# Side-chain requirements of a nanobody designed against a DUF4926 protein

The target was a DUF4926 domain-containing protein from Wilnyevirus, or possibly one domain of it. The site lay mainly on β-strands, where small hydrophobic side chains and exposed backbone were bordered by acidic residues. All structures and outcomes reported here were predicted computationally, and none was measured.

Target sequence: MSDRSRVDTVDAFAVEPQDYVRFTDGTGVHEGAVLAVEDRGDTVTLVLSDDLEGDTIAYELEALAQVDILGFVSELEEVA

Starting binder sequence: QVQLQESGGGLVQPGGSLRLSCAASGDTSRIFAVGWYRQAPGHQRELVAVKFDSGEINYTESVKGRFTISRDNARKMVYLQMNSLKPEDTAVYYCNAGETDSDGNISGGYNYWGQGTQVTVSS

Computed backbone of the complex, before any changes:
């Protein structure tokens, strides 16, 4: 397991597949690899890997919600 | 509740093609996304393709240009057309459907999974 420090903070609409992200919403703090994204205009949907357990969880965020980028999946998979 | 059933897997030579099908049954009214994932032995399950109810589609990089996801809402079917198959595509392929919660919220919703269909690409 690598200890991940924040690389950047972006608006949710700027999140891309293969980003490893962290963000907070009304249900808590969430972290994971972004598998897929949907731009819905005022909101975006992020499909995250649930701690690499082989399941997925989707989150709908305001397009301008702040999302921390902790790294990128291709680099993390090679290191981890 | 939604139930998913895959079909169409099999053994194919490199360069060949397969079309996977996924039949959905039950209450599909809250499905906001459908997709295909795959898992090879010794590897984590990975996204292959996802299609959102907006029509937007995401593919993993290794399949772009070769695989096509499609959906027939009237028949409650999801398809994955796989062309130019490579040995690296060998895996169990799972159909997936993402559902909103009972209040219609995407966040925190669960996914339904099929039982998987084996695709083997070997000469």
């Amino acid at each position: 397991m690598s200890d991940r420090s924040r690389v950047d903070t972006v608006d949710a609409f700027a999140v891309e597949p293969q980003d490893y992200v962290r963000f907070t919403d009304g249900t808590g703090v969430h972290e994971g690899a972004v598998l897929a994204v949907e731009d819905r205009g005022d909101t975006v949907t992020l499909v995250l890997s649930d701690d690499l357990e082989g399941d997925t969880i989707a989150y709908e965020l305001e397009a301008l919600a702040q999302v921390d980028i902790l790294g990128f999946v291709s680099e993390l998979e090679e290191v981890a | 509740q939604v139930q998913l059933q895959e079909s169409g897997g099999g053994l194919v030579q490199p360069g060949g093609s397969l079309r996977l099908s996924c039949a959905a049954s039950g209450d599909t009214s809250r499905i906001f996304a459908v997709g295909w994932y795959r898992q090879a032995p010794g590897h984590q399950r990975e996204l292959v393709a996802v299609k959102f109810d907006s029509g937007e589609i995401n593919y993993t990089e290794s399949v772009k240009g070769r695989f096509t996801i499609s959906r027939d809402n009237a028949r409650k079917m999801v398809y994955l057309q796989m062309n130019s198959l490579k040995p690296e595509d060998t895996a169990v392929y799972y159909c997936n459907a993402g559902e909103t919660d009972s209040d219609g919220n995407i966040s925190g919703g669960y996914n339904y999974w099929g039982q998987g269909t084996q695709v083997t690409v070997s000469s």

Residues were numbered sequentially along each chain, not by an antibody scheme. The starting nanobody met target Ala36 to Arg40 with its second binding loop (CDR2) and the strand around target Ala58 with CDR1 and CDR3, assisted by framework residues. Each variant was made from, and compared with, the best design so far, termed the template.

## 1. F52H and S107Q

Binder Phe52 in CDR2 lay against target Ala36, Val37, Glu38 and Val47, while Ser107 in CDR3 touched target Tyr59 and hydrogen-bonded to the Glu60 backbone. With F52H and S107Q, predicted binding suffered greatly. No reliable pose emerged. Histidine may have been too polar for this patch, although neither edit was tested alone.

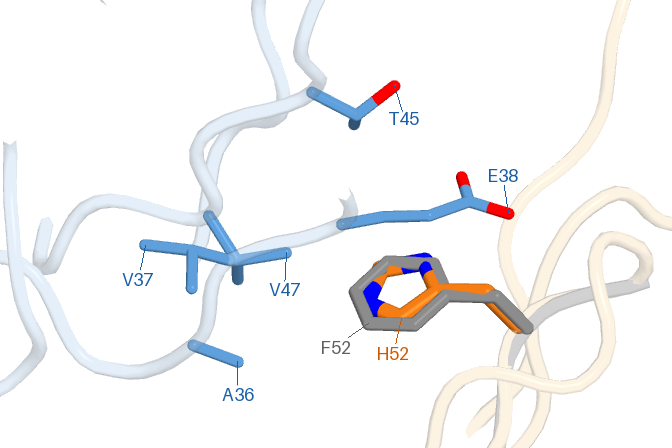
F52H overlaid on the template pose, with the old side chain gray, the new one orange, and target Ala36, Val37, Glu38 and Val47 blue. These views use one predicted model apiece and draw its polar contacts as dashes; the description keeps to bonds found in a majority of the models.

## 2. F32L

Binder Phe32 in CDR1 rested on target Ala58. With F32L swapped in, the nanobody ended up a much weaker binder in the model. It could not be placed confidently, suggesting that covering the small alanine required a broad ring.

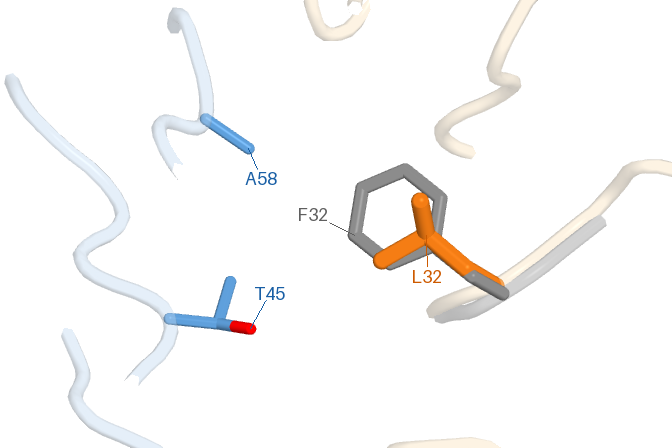
F32L overlaid on the template pose, beside target Thr45 and Ala58.

## 3. E56M

Binder Glu56 in CDR2 contacted target Glu38 and hydrogen-bonded to the Asp39 backbone. The E56M variant was predicted to bind worse. Its pose was uncertain, plausibly because methionine is a poor hydrogen-bonding partner.

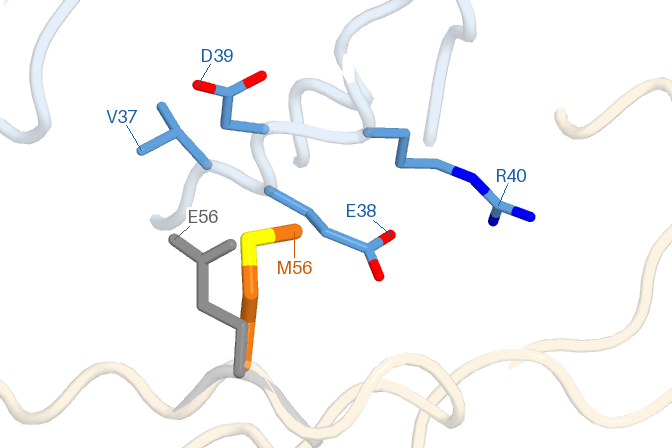
E56M overlaid on the template pose, beside target Val37 to Arg40.

## 4. E56F and S107A

Binder Glu56 and Ser107 bonded to the target backbone at Asp39 and Glu60, respectively. Our calculations indicated that E56F with S107A strongly disfavored complex formation. No dependable arrangement was found. Both edits removed polar groups, and either loss could have been responsible.

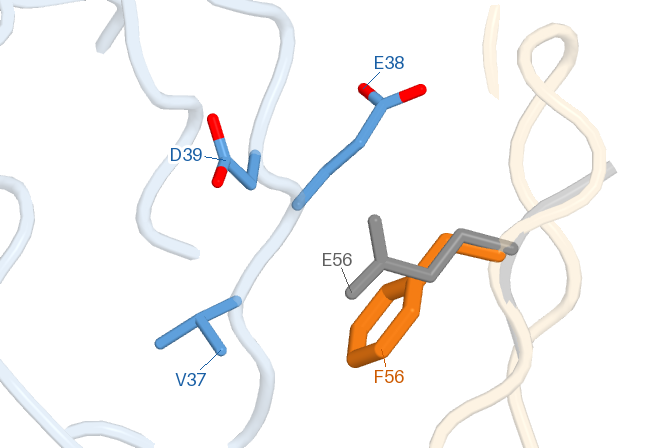
E56F overlaid on the template pose, beside target Val37 to Asp39.

## 5. E56Q and G108L

Binder Glu56 sat against target Glu38, and Gly108 in CDR3 shared a backbone hydrogen bond with target Ala58. The E56Q and G108L edits seemed to help predicted binding, and this variant became the template. Gln56 kept the Glu38 contact and the Asp39 bond, while Leu108 exchanged the Ala58 bond for contact with target Thr27. Removing a negative charge beside acidic residues may have eased repulsion, but the leucine could also have contributed.

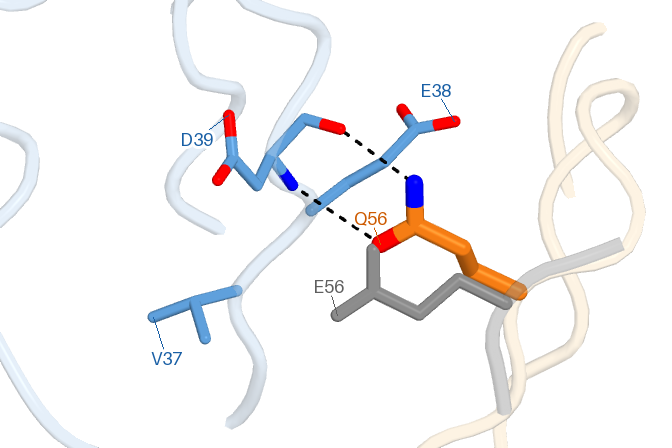
E56Q beside target Val37, Glu38 and Asp39.

## 6. S54N

Binder Ser54 in CDR2 hydrogen-bonded to target Glu38. In the case of S54N, modelled binding suffered severely. The complex had no trustworthy pose, perhaps because the larger amide could not reproduce the geometry of serine's hydroxyl.

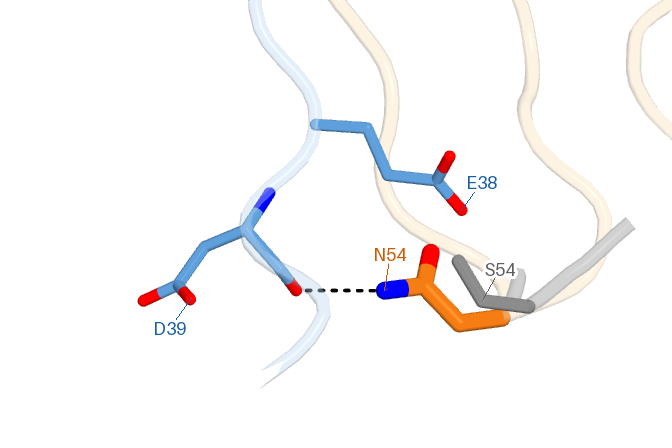
S54N beside target Glu38 and Asp39.

## 7. F32V and N111H

Binder Phe32 covered target Ala58, and Asn111 in CDR3 bonded to the backbone of target Thr56. Swapping in F32V and N111H gave a far weaker predicted binder. Its placement was unresolved. Loss of the ring may have sufficed, as with F32L, so the histidine's effect remained unknown.

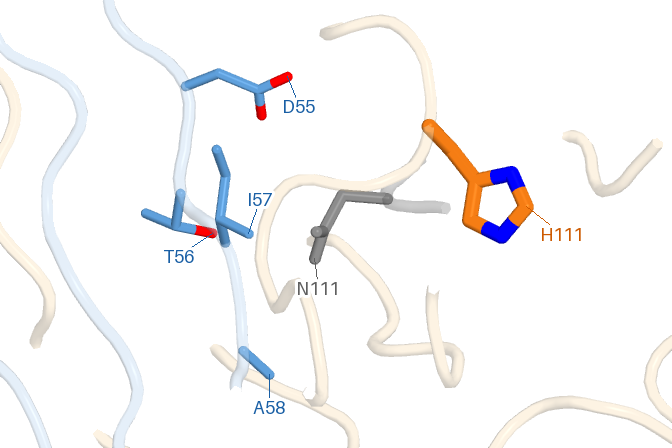
N111H overlaid on the template pose, beside target Asp55 to Ala58.

## 8. Y110R

Binder Tyr110 in CDR3 had no persistent contact with the target. The Y110R variant was expected to bind better and became the template. Arg110 also lacked a stable partner, so contacts did not explain the gain. Longer-range attraction to the acidic target was one possibility.

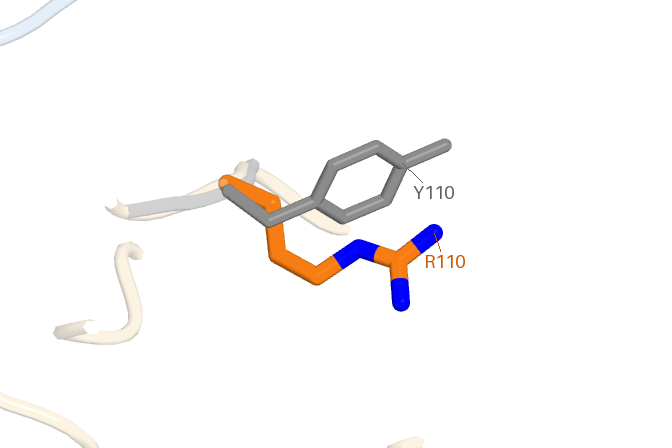
Y110R, with no target residue near enough to be drawn.

## 9. Q56E and R110P

Binder Gln56 engaged target Glu38 and Asp39, whereas Arg110 touched no target residue consistently. The calculations indicated that Q56E with R110P heavily disfavored association. No credible pose resulted. Both edits made the binder more negative, and proline may also have distorted CDR3.

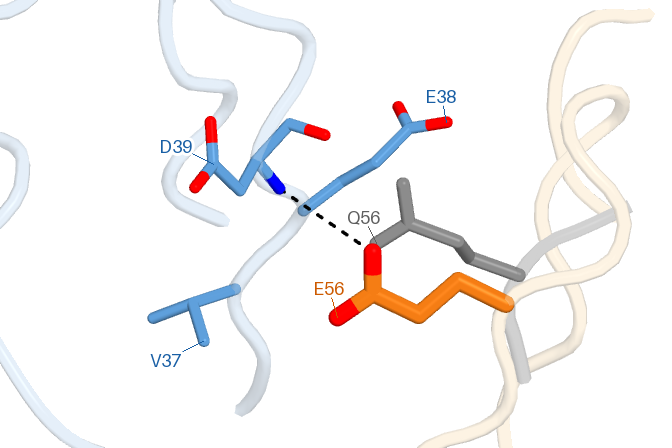
Q56E beside target Val37, Glu38 and Asp39.

## 10. N58M

Binder Asn58 in CDR2 touched target Ala36 and hydrogen-bonded to the Val37 backbone. The N58M edit seemed to hurt predicted binding badly. The pose became uncertain, probably because methionine could not replace the amide's hydrogen bond.

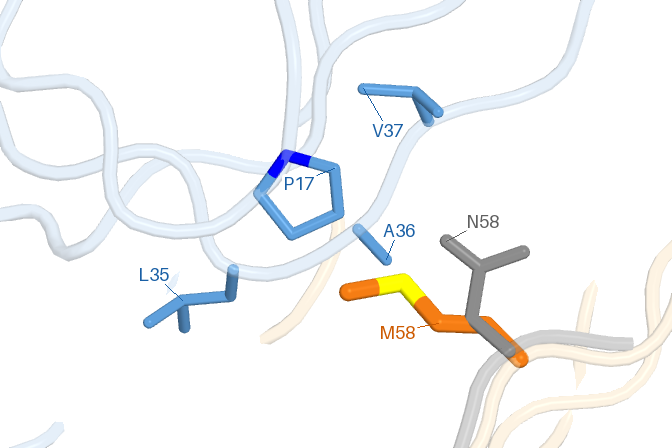
N58M overlaid on the template pose, beside target Pro17 and Leu35 to Val37.

## 11. N96T

Binder Asn96, at the base of CDR3, only grazed target Thr56. With N96T, computed binding suffered. Thr96 made no lasting contact, although binder Leu108 regained its contact with target Thr27. These small shifts did not readily explain the decline.

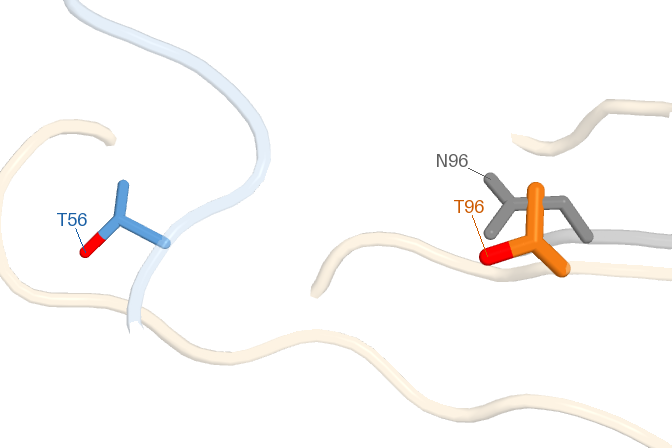
N96T beside target Thr56.

## 12. F52I and I106L

Binder Phe52 spanned target Ala36 to Glu38, Thr45 and Val47, while Ile106 in CDR3 met target Thr45, Ala58 and Glu60. Introducing F52I and I106L left a much weaker binder in the model. No pose was well supported. Since both edits preserved hydrophobicity, shape probably mattered at one or both positions.

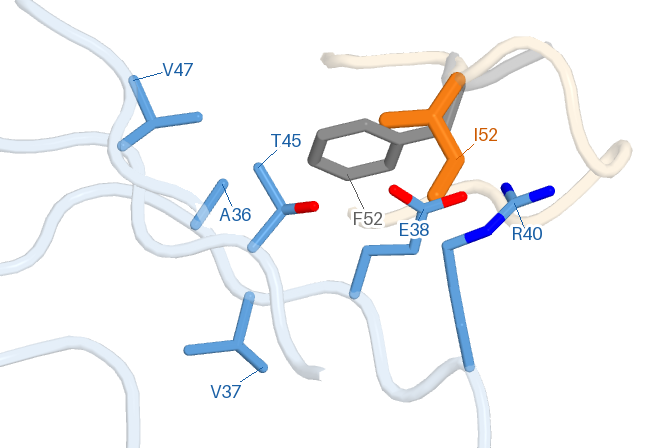
F52I overlaid on the template pose, beside target Ala36 to Glu38, Thr45 and Val47.

## 13. S54Q

Binder Ser54 still bonded to target Glu38. The S54Q variant was predicted to bind far worse. Like S54N, it yielded no reliable pose, reinforcing the inference that this position suited a short hydrogen-bond donor.

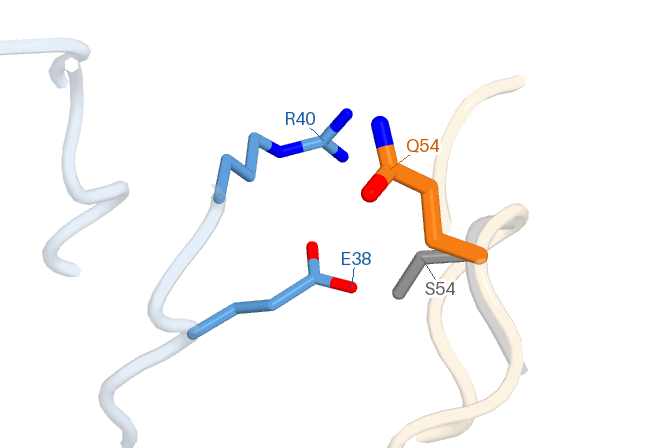
S54Q beside target Glu38 and Arg40.

## 14. I106R

Binder Ile106 lay across target Thr45, Ala58 and Glu60. Our calculations indicated that I106R disfavored complex formation. Arg106 formed a salt bridge with target Glu38 and a hydrogen bond with Thr45, but pressed against the target's positive Arg40. Binder Ser107 also lost its bond to the Glu60 backbone. Repulsion and lost contacts apparently outweighed the new interactions.

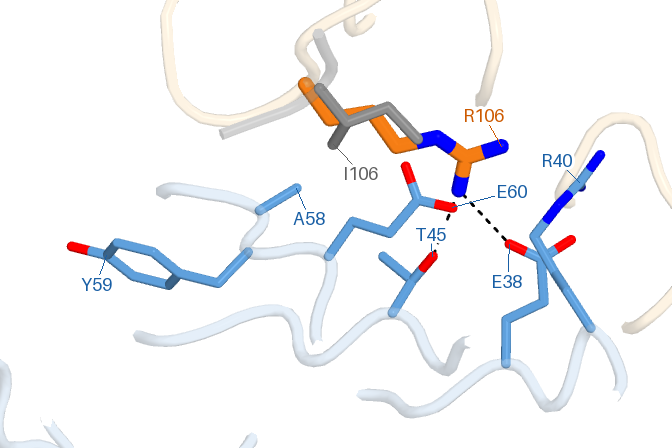
I106R among target Glu38, Arg40, Thr45 and Ala58 to Glu60.

## 15. Q56E and R110K

Binder Gln56 contacted target Glu38 and the Asp39 backbone, while Arg110 had no regular partner. Together, Q56E and R110K seemed to hurt modelled binding greatly. Contacts at both positions were unchanged. Because lysine retained the positive charge, renewed repulsion at Glu56 was the likelier cause, though the edits were not separated.

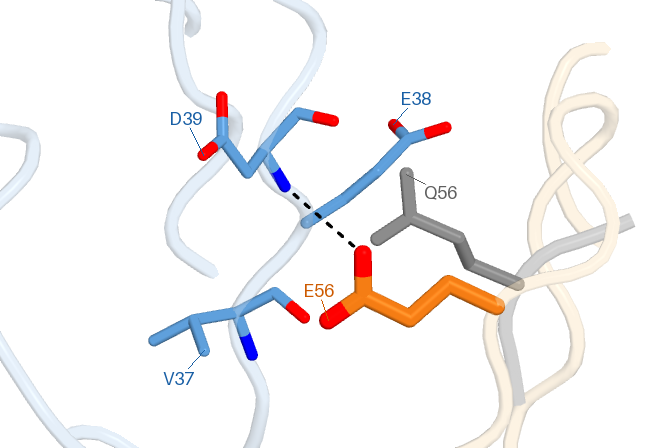
Q56E beside target Val37, Glu38 and Asp39.

## 16. G98Y

Binder Gly98 in CDR3 made no sustained target contact. With G98Y, predicted binding improved, and the edit was kept. Tyr98 lay against target Val47 and hydrogen-bonded to Thr56, while binder Ile106 gained contact with target Tyr59. The tyrosine probably filled vacant space, suiting both a hydrophobic and a polar neighbor.

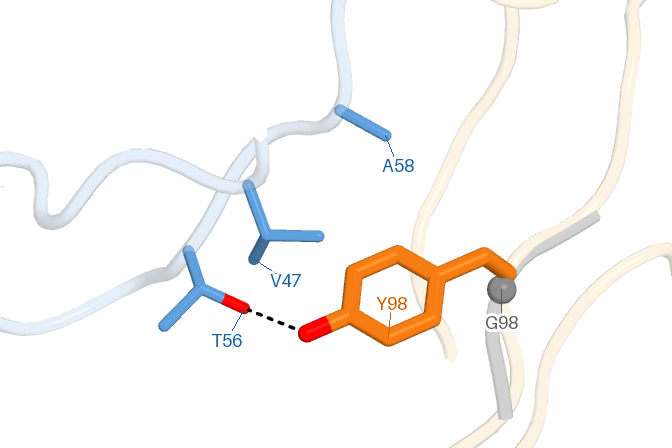
G98Y beside target Val47, Thr56 and Ala58.

## The final design and the target's preferences

The best design carried E56Q, G98Y, G108L and Y110R. It had a confidently modelled interface and was predicted to bind far better than the starting nanobody.

Final binder sequence: QVQLQESGGGLVQPGGSLRLSCAASGDTSRIFAVGWYRQAPGHQRELVAVKFDSGQINYTESVKGRFTISRDNARKMVYLQMNSLKPEDTAVYYCNAYETDSDGNISLGRNYWGQGTQVTVSS

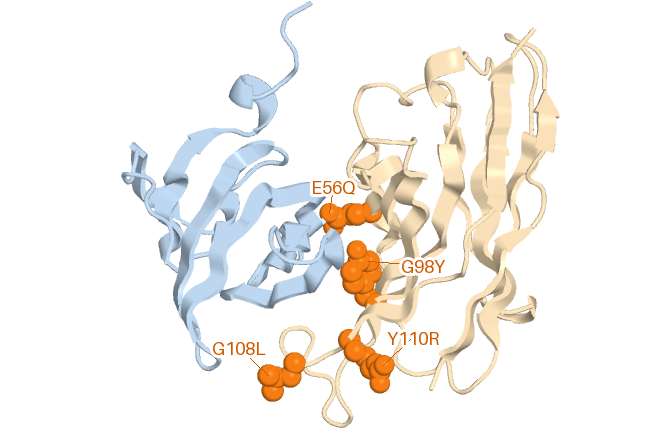
The final complex, with the target pale blue, the binder pale orange, and side chains differing from the start as orange spheres.

The predictions favored aromatic side chains over the target's small hydrophobic residues: binder Phe32 on Ala58, Phe52 across Ala36 and Val47, and Tyr98 on Val47. Hydrophobic Ile106 covered target Ala58 to Glu60. Around these, they favored neutral hydrogen-bonding groups, with a compact Ser54 facing target Glu38 and the amides of Gln56 and Asn58 meeting the target backbone. Binder Ser107, Asn111 and framework Tyr37, Leu47 and Trp113 also made contacts but were not tested individually. Arg110 was favored without direct contact, whereas Leu108 had no steady final contact and was never assessed alone.

The predictions argued against replacing the ring at binder position 32, and probably 52, enlarging Ser54, placing hydrophobic residues at 56 or 58, or putting threonine at 96. The effect of charge appeared to depend on location: a negative charge at 56 was probably unfavorable, yet arginine at 106 was also disfavored, despite its salt bridge to this acidic target.